The target is a c-type cytochrome from Cytophagales.

Target sequence: MKKSAIILAAFLIFYGCSDSGKNNKIDEAQITAPSNTVEELTVKAGLEMLQTNCYACHNPNTTSHDEMLAPPLAGIKNRYKNAHTSREEFIAAMSDFISMPTEEKALMKGPINRFGLMPKPPLSKKEDIEALVSFIYDNPIETPEWFAEHYKEQYGEEWKEQ

Starting minibinder sequence: PAEFFEALSPSKKQRFLDFLRKEGGEAEEWAAALEAGEPLASPEAEEDAKQTMIDFLVFGDTESASEDQ

Here is the predicted structure of the unmutated complex.
């Protein structure tokens, strides 16, 4: 996986992080290293979760559509946002599918034609699944370099990330 | 969606129609309407068929893009 920036997010709240509310010397000591703000650590943890549980099939580093094993996650995100106008509905629907995939629940029937039904990923706790889906909703998602051109070739319109 | 469907190559049209008929139910009704050049039953059906067509053409078609040239 050559594009996986596996940034091991250190918890900002690790050992002594809340040491009496003094200055965060730990943050200062890490300024010249990878960023350690709470938001950046949360993004790194979310990305690692996505990479660990999803990228084997939803691989953003493929070089062509023919190498695809599952739809790019950015395309899936867009489809769910079109179908669900609120963050709460998006998270509920995608989490429900991930927790127990069935053809009836699948929003995107076309990909089943090519890839079959998505197997249940190894995440079993509802809260972990909802955290992963929240990350997908809240953050830009890595997209294969070929995807925008493929979308334009097949549908005739420019791909727009949401 | 009927305009875009009409612009597809004959092989893509047939693969999409075959997919819709395999899905059955409302998708089978969409296949009949598209083949006849007729509008779908409602604005909601038009949007659903459009999204389904995009999902199929972009992600779900079993033929590579090079085979449709």
């Amino acid at each position: 996986m050559k594009k996986s920036a596996i940034i091991l997010a250190a918890f900002l709240i690790f050992y002594g992080c809340s040491d009496s509310g003094k200055n965060n010397k730990i943050d200062e000591a890490q300024i010249t290293a990878p960023s350690n703000t709470v938001e950046e650590l949360t993004v790194k943890a979310g990305l690692e979760m996505l990479q660990t549980n999803c990228y084997a099939c939803h691989n953003p580093n493929t070089t062509s559509h023919d190498e695809m094993l599952a739809p790019p996650l950015a395309g899936i995100k867009n489809r769910y946002k079109n179908a669900h106008t609120s963050r709460e509905e998006f998270i509920a629907a995608m989490s429900d599918f991930i927790s127990m995939p069935t053809e009836e629940k699948a929003l995107m029937k076309g990909p089943i034609n090519r890839f079959g039904l998505m197997p249940k990923p190894p995440l079993s706790k509802k809260e972990d699944i909802e955290a992963l889906v929240s990350f997908i909703y809240d953050n830009p998602i890595e997209t294969p370099e070929w995807f925008a051109e493929h979308y334009k070739e097949q549908y005739g319109e420019e791909w727009k990330e949401q | 969606p009927a305009e875009f469907f009409e612009a597809l190559s004959p092989s893509k049209k047939q693969r999409f129609l075959d997919f819709l008929r395999k899905e059955g139910g409302e998708a089978e009704e969409w296949a009949a309407a598209l083949e006849a050049g007729e509008p779908l039953a409602s604005p909601e059906a038009e949007e659903d068929a459009k999204q389904t067509m995009i999902d199929f053409l972009v992600f779900g078609d079993t033929e590579s893009a090079s085979e449709d040239q």

All structures and effects described here come from a predictive model rather than from measurement, and real binding may differ.

The first step, V58T in the binder's fourth helix, is predicted to diminish binding. The original valine rests against the target's Phe147 and Tyr151, while its backbone hydrogen-bonds to His65 and His150. With threonine, the model cannot place the binder reliably. The two side chains are similar in shape, so the likely cost is a polar hydroxyl in an aromatic setting. The starting design remains the running best.

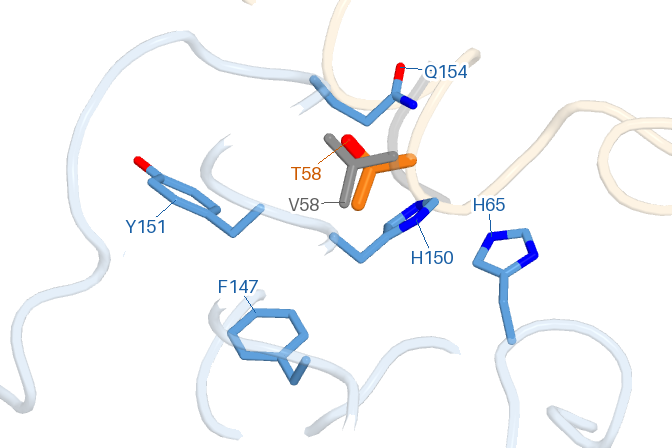
V58T beside the target's Phe147, His150 and Tyr151, with the old side chain gray, the new one orange and target residues blue. Throughout, dashed lines are the polar contacts of just the one model drawn; the text goes by what most predictions agree on, which may be fewer bonds.

F59Y, one position along, gives a better predicted binder and is carried forward. The tyrosine lies against the target's Pro71, Pro72, Met108, Pro111 and Phe147, just as the phenylalanine does. Aromatic rings stack well on prolines, and this mutation preserves the ring, but the unchanged contacts do not explain what the hydroxyl adds.

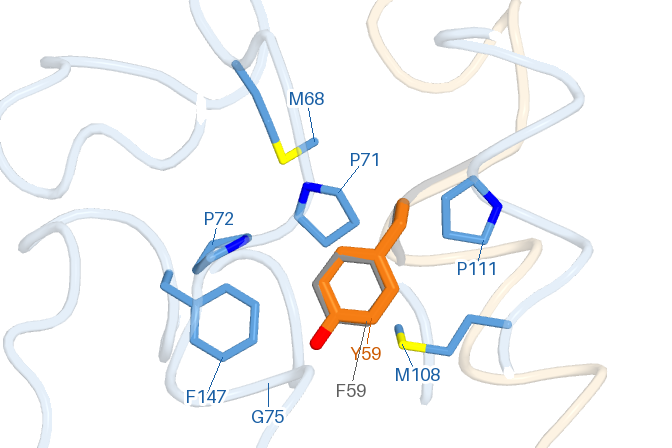
F59Y among the target's Pro71, Pro72, Met108, Pro111 and Phe147.

With D61N, in the loop after the fourth helix, predicted affinity is lower, so the aspartate stays. It grazes the target's Arg114, whereas asparagine brushes His65 instead, and the backbone hydrogen bond from binder Gly60 to target Asn113 disappears. Removing a negative charge near the arginine may let this segment shift.

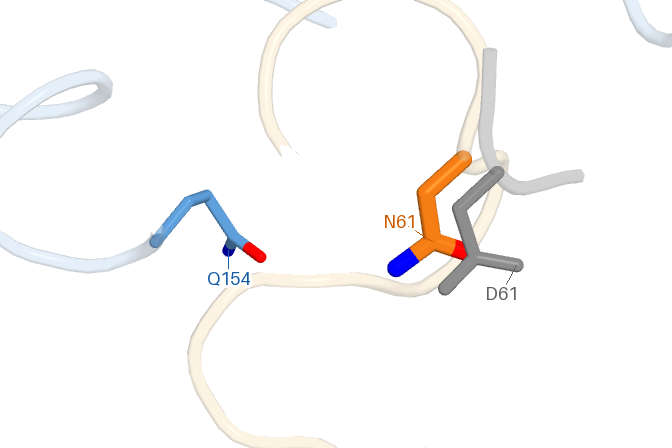
D61N with the target's Gln154.

The predicted effect of D55K is strongly negative, and the mutation is discarded. Binder Asp55, in the fourth helix, forms a salt bridge with the target's Arg79 and also touches Met108. The lysine variant has no dependable bound arrangement, plausibly because an attraction to the arginine has become a repulsion.

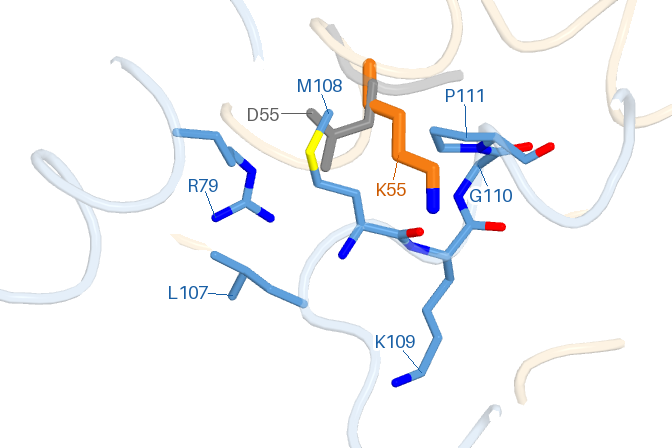
D55K laid onto the earlier design's pose, near the target's Arg79, Met108 and Lys109.

F19A, in the second helix, leaves predicted binding about the same and is not adopted. The binder's phenylalanine covers the target's Lys109, Gly110 and Asn113, while alanine makes no lasting contact. Elsewhere, binder Leu57 meets target Gln154, and binder Tyr59 trades its contact with Pro111 for a backbone hydrogen bond to Arg114. Binder Gly60 loses its bond to Asn113. Either the ring contributes little or these adjustments compensate.

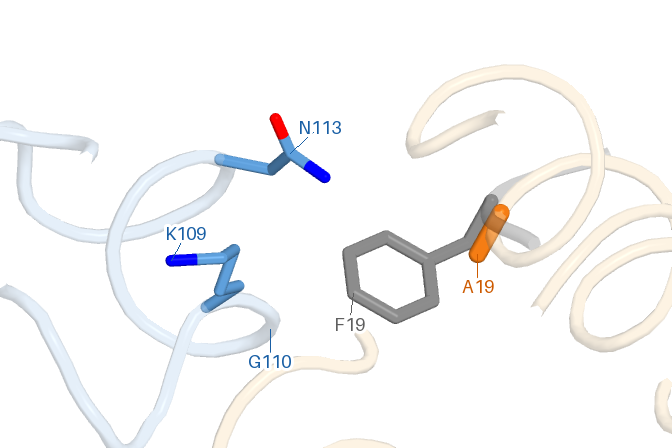
F19A opposite the target's Lys109, Gly110 and Asn113.

T52N is predicted to boost binding and joins F59Y in the running best. In the binder's fourth helix, the threonine only skims the target's Arg79, and asparagine skims both Arg79 and Lys109. A polar amide may suit these basic neighbors, although such faint contacts do not establish why the design improves.

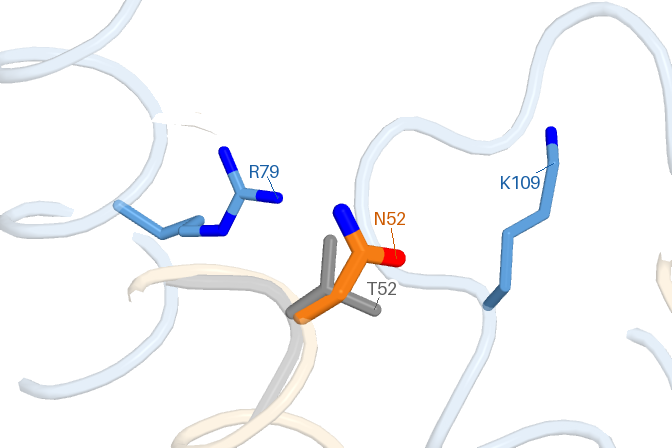
T52N with the target's Arg79 and Lys109.

For A7K, in the first helix, the predicted effect is neutral, and alanine is retained. Neither side chain engages the target consistently, which probably explains why added length and charge make little difference.

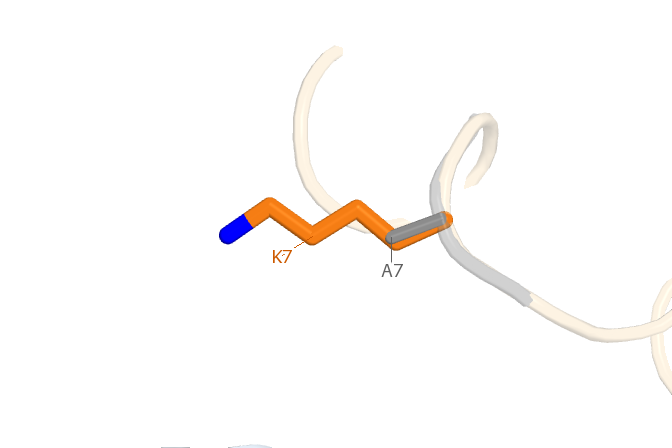
A7K, with no target residue close enough to be drawn.

I54Y yields a poorer predicted binder and is set aside. The isoleucine, in the fourth helix, nestles against the target's Tyr151 and Tyr155. Its replacement keeps Tyr155 but exchanges Tyr151 for Gln154. Binder Phe4 also parts from target Tyr155, while binder Tyr59 gains a contact with Gly75. A compact, branched side chain seems to fit this pair of target rings better than another bulky ring.

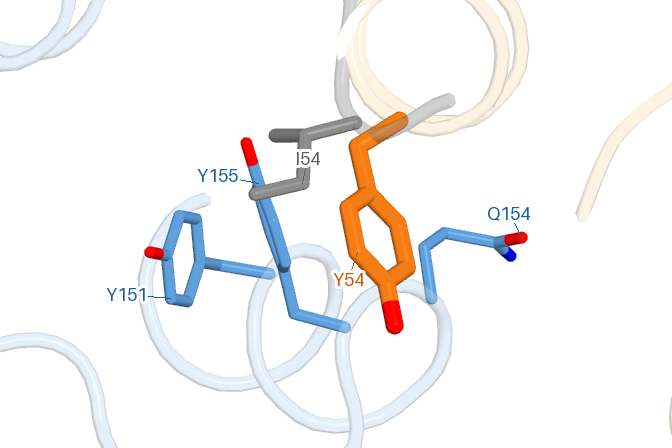
I54Y beside the target's Tyr151, Gln154 and Tyr155.

Predicted affinity is much lower with D55Y, so Asp55 again stays in the binder. Tyrosine cannot reproduce the salt bridge to the target's Arg79, and the model finds no convincing way to seat this variant. Because a neutral residue fares badly too, repulsion alone cannot account for both results here. The missing acid is the common factor, perhaps compounded by the ring's bulk.

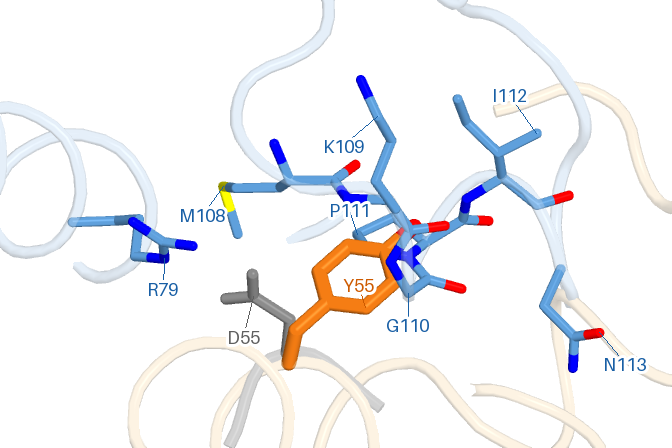
D55Y laid onto the earlier design's pose, near the target's Arg79 and the stretch from Met108 to Asn113.

The next mutation, L57F in the fourth helix, has a negative predicted effect and is not kept. Leucine sits against the target's Gln154, whereas phenylalanine only brushes Gln154 and His150. Binder Phe56 settles onto target Gly110 and Asn113, but binder Ile54 loses Tyr151 and binder Phe4 loses Tyr155. The larger ring may tilt the helix away from the target's tyrosines.

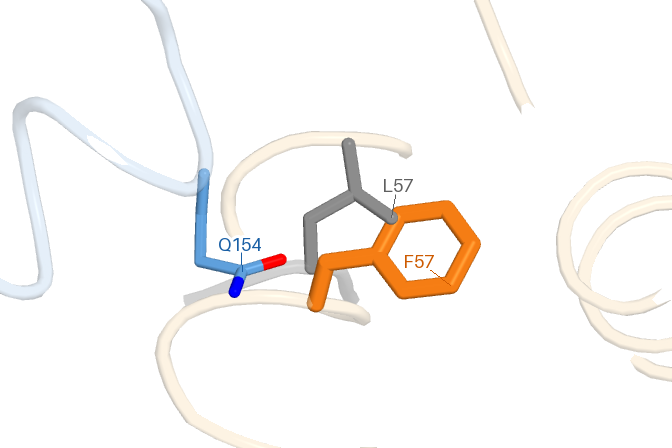
L57F next to the target's Gln154.

F56L, in the same helix, is about equal to the running best as a predicted binder, and phenylalanine remains. The ring lightly touches the target's Gly110 and Asn113, and leucine reaches only Gly110. Other contacts shuffle: binder Met53 meets target Tyr155 as binder Phe4 leaves it, and binder Lys12 moves its hydrogen bond to the backbone of target Gln154. Position 56 appears peripheral enough to accept either hydrophobic residue.

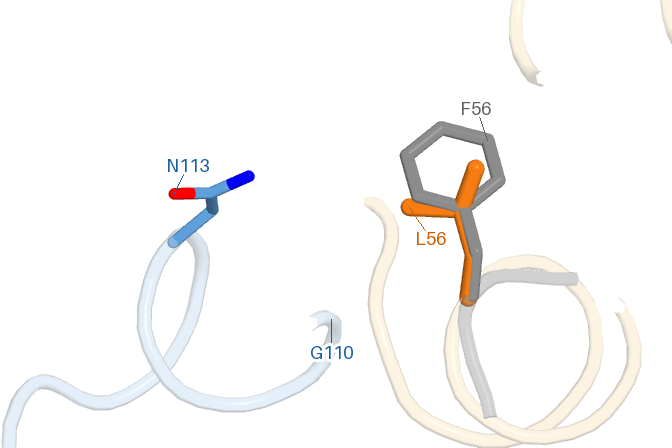
F56L near the target's Gly110 and Asn113.

D55E brings no appreciable change in predicted affinity and is not taken up. Glutamate preserves the salt bridge to the target's Arg79 and the contact with Met108, and adds a hydrogen bond to the backbone of Lys109 without evident benefit. Set beside lysine and tyrosine, it suggests that this binder position needs negative charge more than an exact length.

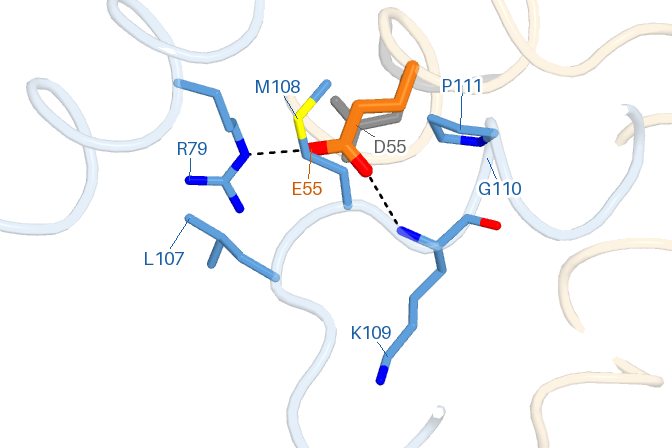
D55E with the target's Arg79, Met108 and Lys109.

Reversing a charge in the fourth helix with K50E leaves predicted binding essentially unchanged, so the lysine stays. Both side chains lean on the target's Tyr155, and glutamate also hydrogen-bonds to it. The shared aliphatic stem may be all this contact requires, and an exposed hydrogen bond often gains little over one made to water.

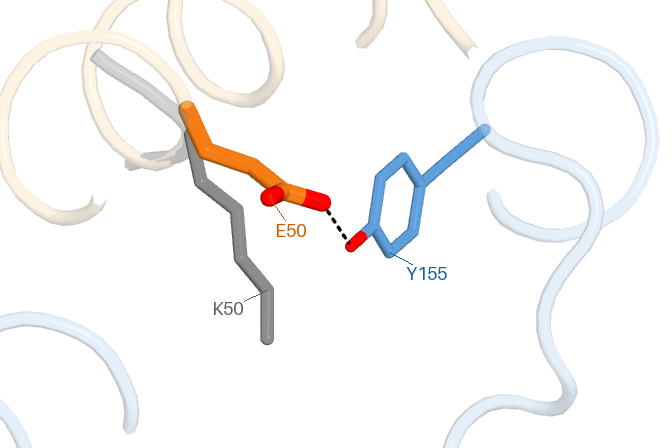
K50E beside the target's Tyr155.

T62K, in the loop beyond that helix, is predicted to boost binding greatly and enters the running best. Lysine lies against the target's Arg114, as threonine does, so the visible changes are elsewhere. Binder Lys12 swaps its earlier bond to target Gln154 for hydrogen bonds to the backbone of Glu153 and Gln154. Binder Met53 replaces Phe4 on target Tyr155, and binder Val58 loses Phe147. The binder may be seated more favorably, but the local contact does not explain so large a gain.

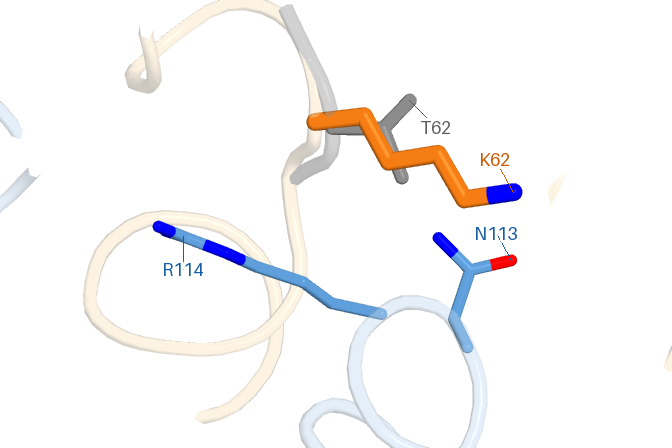
T62K near the target's Asn113 and Arg114.

Y59R makes a far poorer predicted binder and is dropped. The binder's tyrosine occupies the patch formed by the target's Pro71, Pro72, Met108, Pro111 and Phe147, whereas arginine leaves the binder's placement uncertain. Since both phenylalanine and tyrosine are accommodated, this largely nonpolar site probably needs an aromatic ring and disfavors a flexible, charged chain.

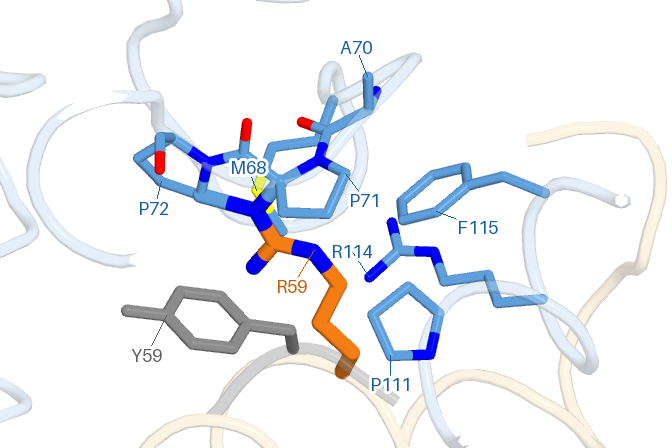
Y59R among the target's Met68, Pro71, Pro72, Pro111, Arg114 and Phe115.

With Q51D, in the fourth helix, predicted affinity is far lower, and glutamine is retained. It spans the target's Arg79 and Asn82, while the shorter aspartate gains a salt bridge to Arg79 but loses Asn82. Binder Lys12 gives up its bonds to the target backbone, and binder Phe4 and Lys50 replace Met53 on target Tyr155. This largely reverses the rearrangement seen with T62K. A second acid beside binder Asp55 may compete for the arginine and shift the helix.

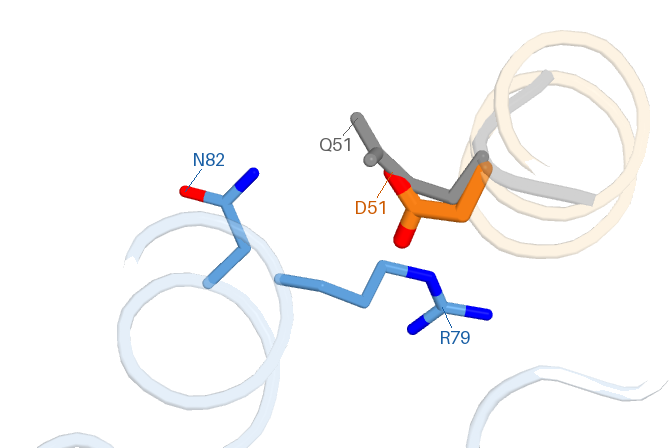
Q51D with the target's Arg79 and Asn82.

K12R, in the second helix, is predicted to diminish binding and is passed over. The lysine donates hydrogen bonds to the backbone of the target's Glu153 and Gln154. Arginine bonds to the backbone and side chain of Gln154 but misses Glu153. Binder Phe4 and Glu23 gain contacts, while binder Met53, Leu57 and Tyr59 lose target Tyr155, Gln154 and Pro111, respectively. Lysine's compact amino group may fit these carbonyls better than a broad guanidinium group.

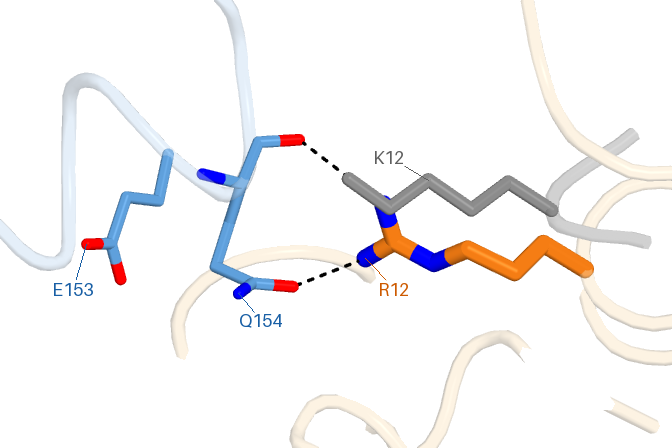
K12R beside the target's Glu153 and Gln154.

The predicted effect of E23K, also in the second helix, is sharply negative, and the running best stands. The glutamate makes only glancing contact with the target's Lys109, yet the lysine variant has no trustworthy position on the target. Charge acts over a distance, so repulsion from Lys109 is a plausible cause, though the slight contact alone would not suggest so large a loss.

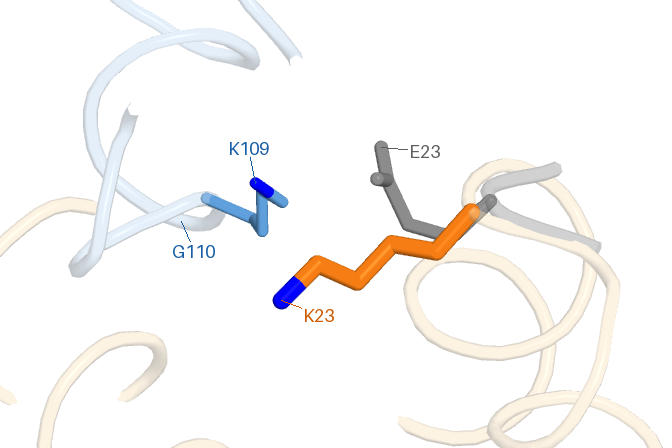
E23K laid onto the earlier design's pose, near the target's Lys109 and Gly110.

The best design overall carries F59Y, T52N and T62K. It is a far better predicted binder than the starting design, and its interface is modelled with confidence.

Final sequence: PAEFFEALSPSKKQRFLDFLRKEGGEAEEWAAALEAGEPLASPEAEEDAKQNMIDFLVYGDKESASEDQ

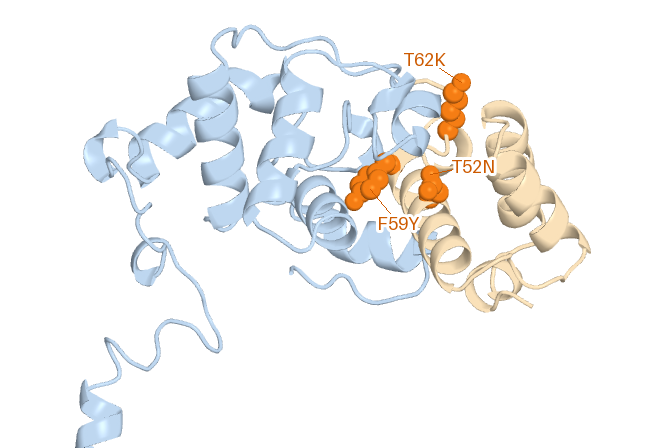
The whole final complex, with the target pale blue, the binder pale orange and the side chains that differ from the start as orange spheres.

The predictions favor an interface carried mainly by the binder's fourth helix. Position 59 calls for an aromatic ring, preferably tyrosine, on the target's proline-rich patch, and position 55 for aspartate or glutamate opposite target Arg79. Aliphatic residues suit the target surface around Tyr151, Gln154 and Tyr155, with binder Ile54 and Leu57 preferred to larger rings and Val58 to threonine. Neutral amides are favored at binder positions 51 and 52, near target Arg79.

Beyond that helix, the predictions favor lysine at binder position 12, to reach the backbone of target Glu153 and Gln154, and at position 62, where the reason for its large benefit is unclear. They also favor keeping binder Glu23 and Asp61 near target Lys109 and Arg114, respectively. Binder positions 7, 19, 50 and 56 tolerate the substitutions tried. The changes predicted to cost most are a positive charge at binder position 23, 55 or 59, tyrosine in place of the acid at 55, and aspartate at 51, even though it forms a new salt bridge.